# Designing a minibinder against ribosomal protein uL23

Our target was large ribosomal subunit protein uL23 from Rhodopirellula baltica.

Target sequence: MSAIQPPKPVERKIELEPHQILLKPLVTEKGVHRATRNNQYAFQIHRDATKLDVKKAVEHLFDVKVLKVRTQTRKGKARRFKYKIGRTSDWKKAIVSLHEDHRIDFF

Starting binder: QEYDEYGLSAASRERIRQGREEFQRRTREAVERARREGARNLRARRQEIVDRYMGAFMAMVRQVYEARRRALEQQ

The two are predicted to dock like this:
């Protein structure tokens, strides 16, 4: 009787929490144009985040409706560190398209 | 007590909503101040401003989820 694991109070398919999924917004020159003209927003995201993870995280954090998510994996950059050259970690980018009635106010 | 798909109470979701609004307000104000002051590279300055306030917002969201996790560990 004593070895019964407690039931999981939340049995969800989501393995990552929203703050672990969305790392930072990318507001480069291209990113600002994309947001202003096309209602599309770029984020650096967790390497293991899926398109669905990103959609739910953006909807949860920003209270907006997401229509589409595209993801890209980007190679880390070569960096000098002390006595040798290393690479920064590979990272993942997502481009999130919102419903036309919704916007994220970064600016 | 109702919980969403992330296991957050309504109170916790309201804290996140309020934090989001504060992040957006502070970011907008800082960008506008930089514009008024004639910042040369407003887009680079915008990235700095967004990183600062988004970082603070995400830190608050992290604290909400860590508190939830600690509560589950005490059961």
């Amino acid at each position: 009787m004593s070895a019964i694991q407690p039931p999981k109070p939340v049995e969800r398919k989501i393995e990552l929490e929203p703050h672990q999924i969305l790392l930072k917004p990318l507001v480069t020159e291209k990113g600002v144009h994309r947001a202003t003209r096309n209602n599309q927003y770029a984020f650096q995201i967790h390497r293991d985040a899926t398109k669905l993870d990103v959609k739910k995280a953006v909807e949860h954090l920003f209270d907006v409706k997401v229509l589409k998510v595209r993801t890209q994996t980007r190679k880390g950059k070569a960096r000098r560190f002390k006595y040798k050259i290393g690479r920064t970690s590979d990272w993942k980018k997502a481009i999130v398209s919102l419903h036309e009635d919704h916007r994220i106010d970064f600016f | 007590q109702e919980y969403d798909e992330y296991g957050l109470s309504a109170a916790s979701r309201e804290r996140i909503r309020q934090g989001r609004e504060e992040f957006q307000r502070r970011t907008r104000e800082a960008v506008e101040r930089a514009r008024r002051e004639g910042a040369r590279n407003l887009r680079a300055r915008r990235q700095e401003i967004v990183d600062r306030y988004m970082g603070a917002f995400m830190a608050m969201v992290r604290q909400v989820y860590e508190a939830r996790r600690r509560a589950l560990e005490q059961q």

Every structure and binding outcome you will meet here came from computational prediction, not from measurement.

## The binder's helices and the target's loops

We began with R20M in the binder's first helix and Q47R in its second, and the pair was predicted to be damaging. R20 had hydrogen-bonded to the target's backbone at L61, and Q47 at P25 and V27. Both replacements still touched the target, but those bonds disappeared, as did binder V50's contacts and binder D51's salt bridge to target K24. The lost polar anchors were a plausible cause, though we could not divide the blame between the edits.

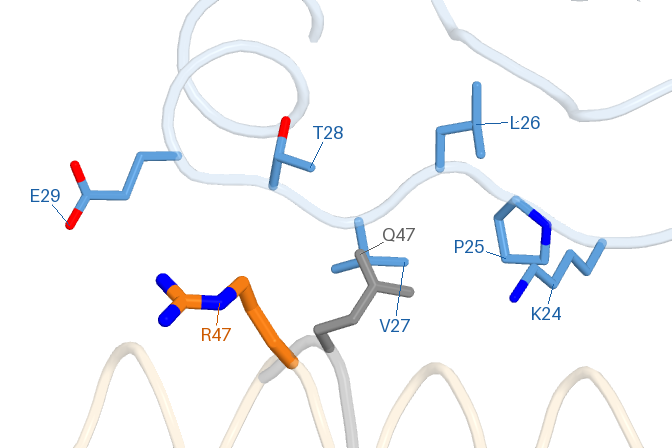
Here is Q47R beside target P25, V27 and T28, with the old side chain gray, the new one orange and the target's residues blue. Dashes in these pictures mark polar contacts in a single prediction; some don't hold up in repeat predictions, and the text doesn't count them.

The next trial, Q24R in the first helix, scored level with the working design, which remained the starting sequence. Arginine lay against the target's D105 as glutamine had, and despite the opposite charges, no salt bridge appeared.

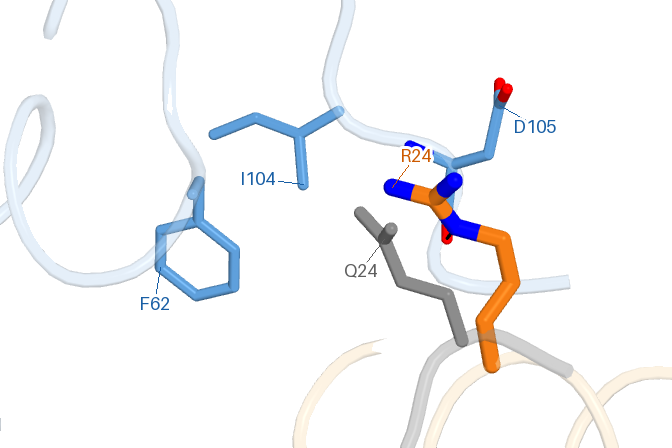
Q24R is shown with target I104 and D105.

Then came Q24M with V50I, a pair predicted to be tolerated. Methionine added target I104 to its contact with D105, while isoleucine, on the second helix, kept target P25 and V27 and reached F106. The extra nonpolar contact brought no clear gain, and neither edit was kept.

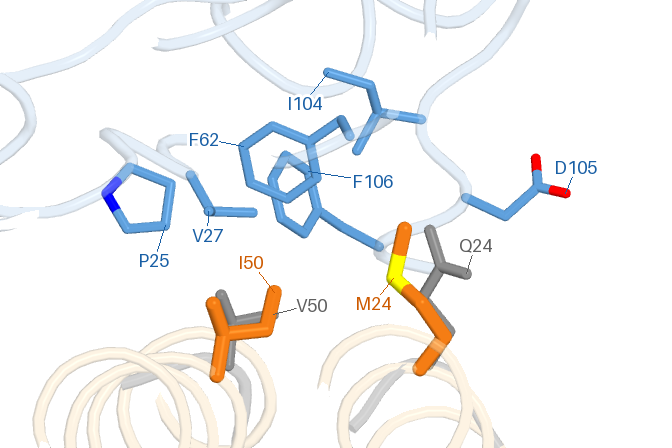
V50I and Q24M appear with target P25, V27, I104, D105 and F106.

R28M with R43M also scored about the same and was set aside. Binder position 28 moved from the target's F107 to D105, and position 43 traded a salt bridge with target E29 for nonpolar contact with V32. That bridge seemed dispensable, at least in this combination.

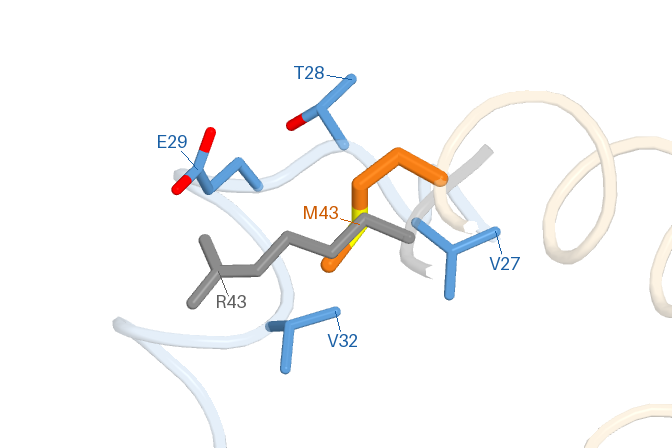
Here we see R43M near target E29 and V32.

F23L, in the first helix, was predicted to be tolerated. Leucine still met the target's F106, but the binder shifted. Its R20 and Q24 came against F106 too, while its second helix lost contacts with target P25 and F107. Gains and losses may have balanced, and F23 stayed.

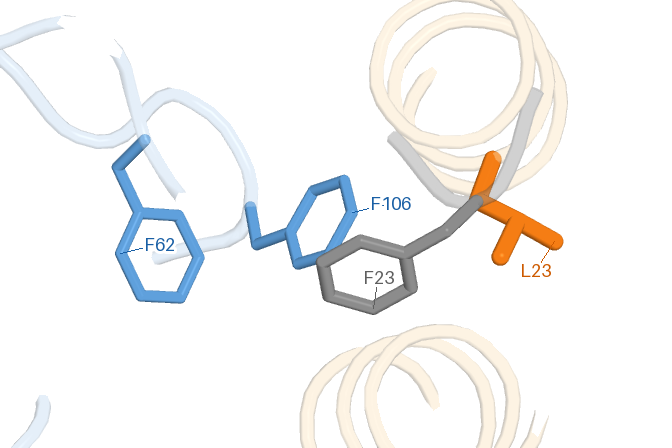
F23L is drawn with target F62 and F106.

## Around the target's H19 and L61

Now to the far end of the second helix, where Y65W scored above the working design. Tyrosine had rested on the target's E17, P18 and H19 and hydrogen-bonded to H60. Tryptophan kept those neighbours and leaned on H60 without the bond, suggesting that this patch valued an aromatic face more than a hydroxyl. W65 was carried forward.

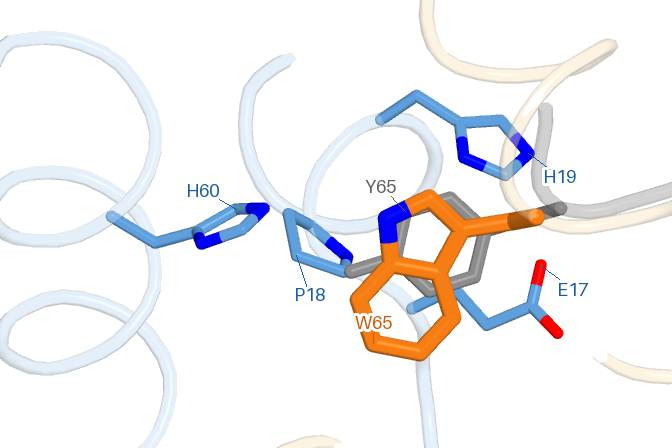
Y65W is shown among target E17, P18, H19 and H60.

About two turns back along that helix, F57W was predicted to be advantageous. Phenylalanine had touched only the target's L61, whereas tryptophan spanned L61 and F62. Nearby, binder R20 gained a salt bridge to target D63, although binder M54 lost touch with F62. The broader ring probably covered this hydrophobic patch more fully, and W57 joined W65 in the working design.

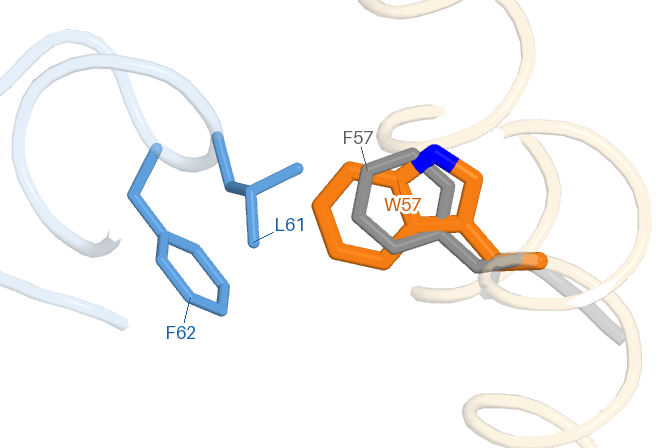
F57W appears beside target L61 and F62.

## The rims and the middle of the interface

R46I, early in the second helix, scored level with the new working design. Isoleucine kept arginine's contact with the target's F107 and added V27 and V32, and binder R35 and L42 also reached V32. But R35 came close to the target's R37, and repulsion between them may have offset the gains. The edit was not adopted in this trial.

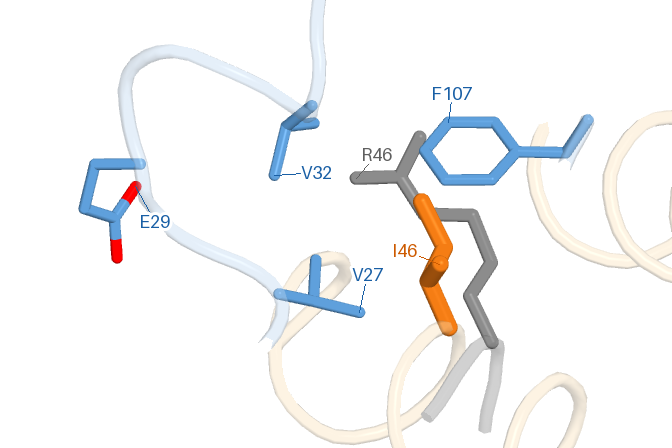
R46I is shown with target V27, V32 and F107.

At the opposite rim, in the binder's opening loop, Y6T was predicted to be tolerated. Tyrosine had rested against the target's H60, which the shorter threonine only grazed. The ring apparently contributed little, but with nothing gained, Y6 remained.

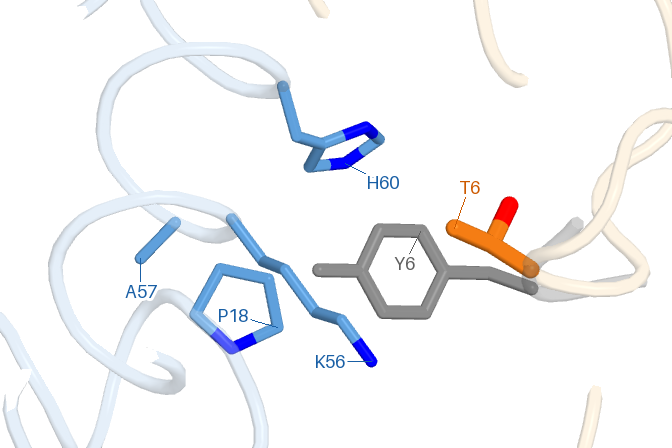
Here is Y6T near target P18 and H60.

What about the middle of the second helix? M54I scored far below the working design. Both side chains touched the target's P25, and the only contact lost was between binder V50 and target F106, which hardly explained so large a drop. Perhaps isoleucine, branched close to the backbone, fitted this helical site poorly.

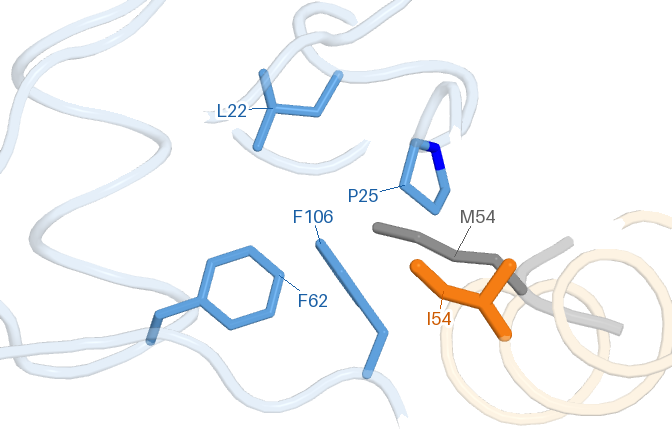
M54I is drawn with target L22, P25, F62 and F106.

V50L with W65F made no clear difference to the prediction, and neither was kept. Leucine held the target's P25, V27 and F106 but let go of F107. Phenylalanine met target E17, P18 and H19 as tryptophan had, and the binder's opening loop gained hydrogen bonds to target A57 and H60. In this pairing, then, a smaller aromatic ring seemed adequate at position 65.

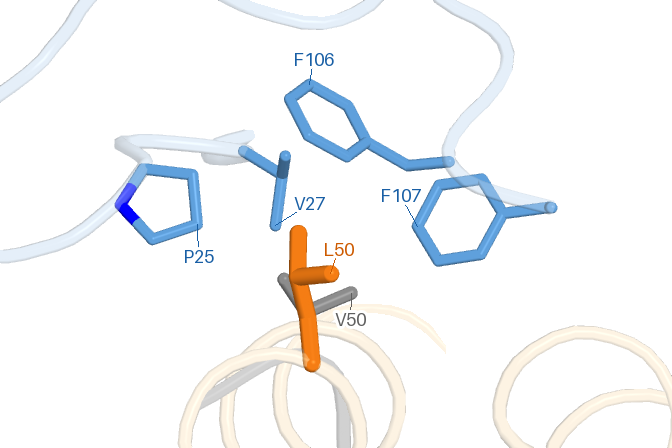
V50L appears among target P25, V27, F106 and F107.

Y6Q with R69L was predicted to be severely damaging. Glutamine stayed against the target's H60 and even added a hydrogen bond, while leucine, near the binder's C terminus, gave up the salt bridge to target E17 and found no lasting partner. Since position 6 had accepted threonine, the lost bridge was the likelier cause, but neither edit was tested alone.

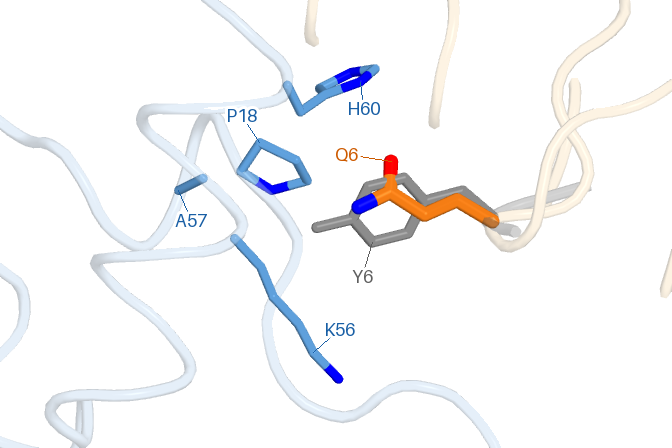
Y6Q is shown with target K56, A57 and H60.

## The target's C-terminal tail and E29

Back on the first helix, T27F scored below the working design. Threonine had only skimmed the target's F106 and F107. The new ring settled against F106, but binder V31 and R46 lost F107, and binder Q24 lost its hydrogen bond to the backbone of target D105. The added bulk may have displaced the target's tail.

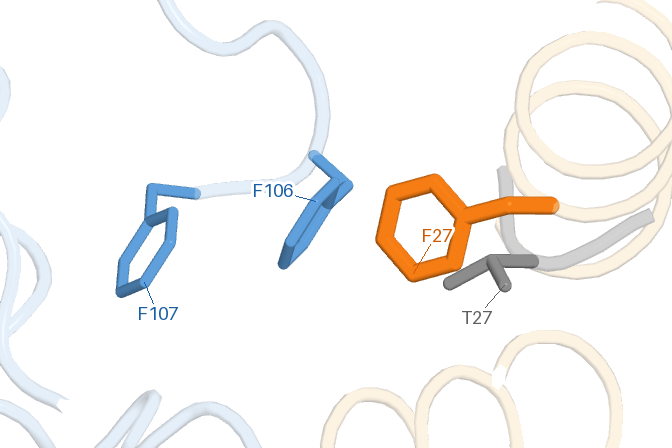
Here we see T27F beside target F106 and F107.

R43K was predicted to be tolerated and left the working design unchanged. Lysine preserved the positive charge, along with both the contact and the salt bridge to the target's E29.

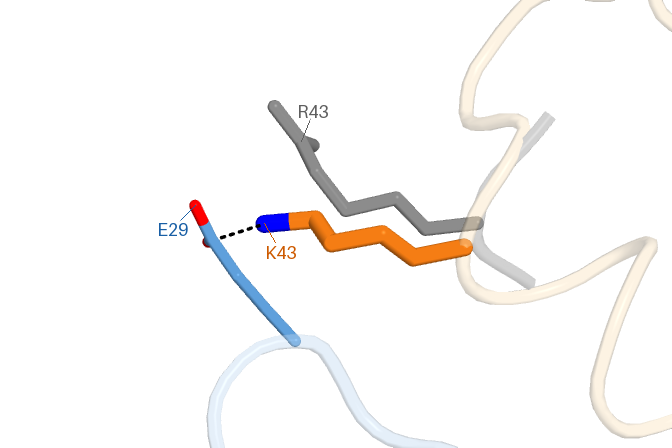
R43K is drawn with target E29.

F23E scored far below the working design. Phenylalanine had lain against the target's F106, but the glutamate variant could not be placed reliably, so its contacts were unknown. Recall that leucine had been accepted here. The site probably needed a hydrophobic side chain, and a charge would be costly to bury against an aromatic ring.

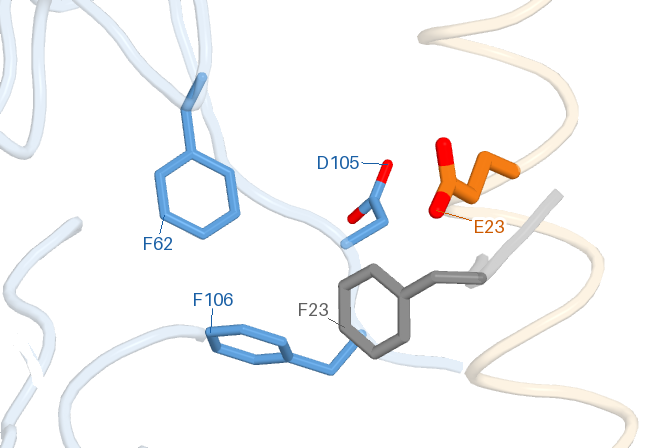
F23E, laid onto the earlier design's pose, appears with target F62, D105 and F106.

## Around the target's P25

M54R was predicted to be severely damaging as well. Methionine had sat against the target's P25, and with arginine the binder's whole placement became uncertain. A positive charge presumably suited this largely nonpolar spot poorly, particularly with the target's K24 nearby.

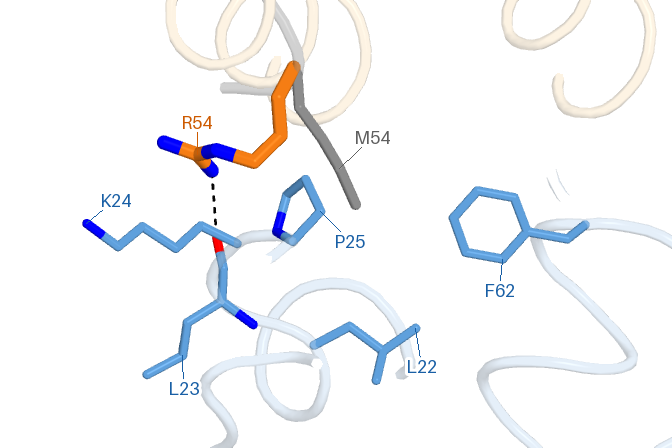
M54R is shown with target L22, K24, P25 and F62.

Then R46I came together with M54W, and the pair scored above the working design, so both were kept. Isoleucine again met the target's V27, V32 and F107. Where methionine had touched only target P25, tryptophan lay along L22, L23, K24 and P25, reached F62, and hydrogen-bonded to the target's backbone at L22 and L23.

Because R46I alone had been neutral in the same background, the gain probably came from W54, with or without help from I46. Tryptophan offered a broad nonpolar face and a hydrogen-bond donor, with neither isoleucine's early branch nor arginine's charge.

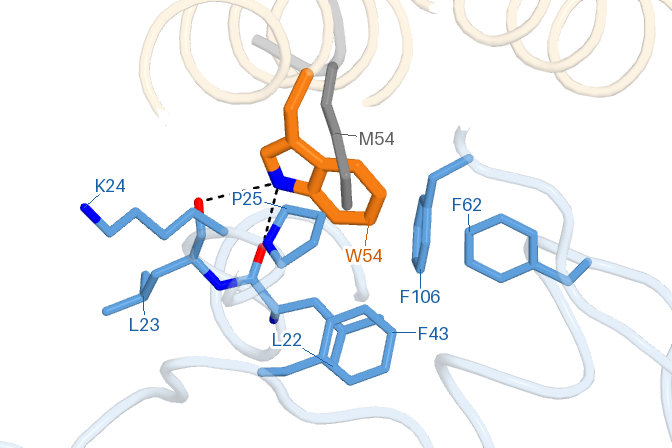
M54W appears among target L22, L23, K24, P25 and F62.

## The whole interface

The best design overall carried R46I, M54W, F57W and Y65W. It scored far above the starting binder, and its interface was predicted with confidence.

Final binder: QEYDEYGLSAASRERIRQGREEFQRRTREAVERARREGARNLRARIQEIVDRYWGAWMAMVRQVWEARRRALEQQ

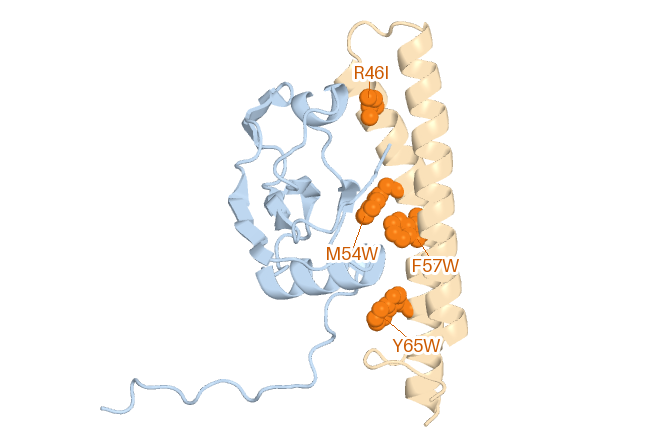
The whole final complex is shown with the target pale blue, the binder pale orange and the side chains that differ from the start as orange spheres.

So what did this target want? The predictions favored a row of aromatic side chains along the binder's second helix: tryptophan at 54 against the target's L22 to P25, tryptophan at 57 over its L61 and F62, and tryptophan, or possibly phenylalanine, at 65 beside its E17 and P18. They also favored a hydrophobic residue at binder position 23 against target F106, and accepted aliphatic residues at 46 and 50 near target V27.

Around that core, they favored keeping binder R20 and Q47 for hydrogen bonds to the target's backbone, and binder R69 for its salt bridge to target E17, though that evidence came from paired edits. Binder positions 6, 24 and 43 each accepted some change. What the predictions warned against was a charge at binder position 23 or 54, isoleucine at 54, and a bulky ring at 27 beside the target's tail.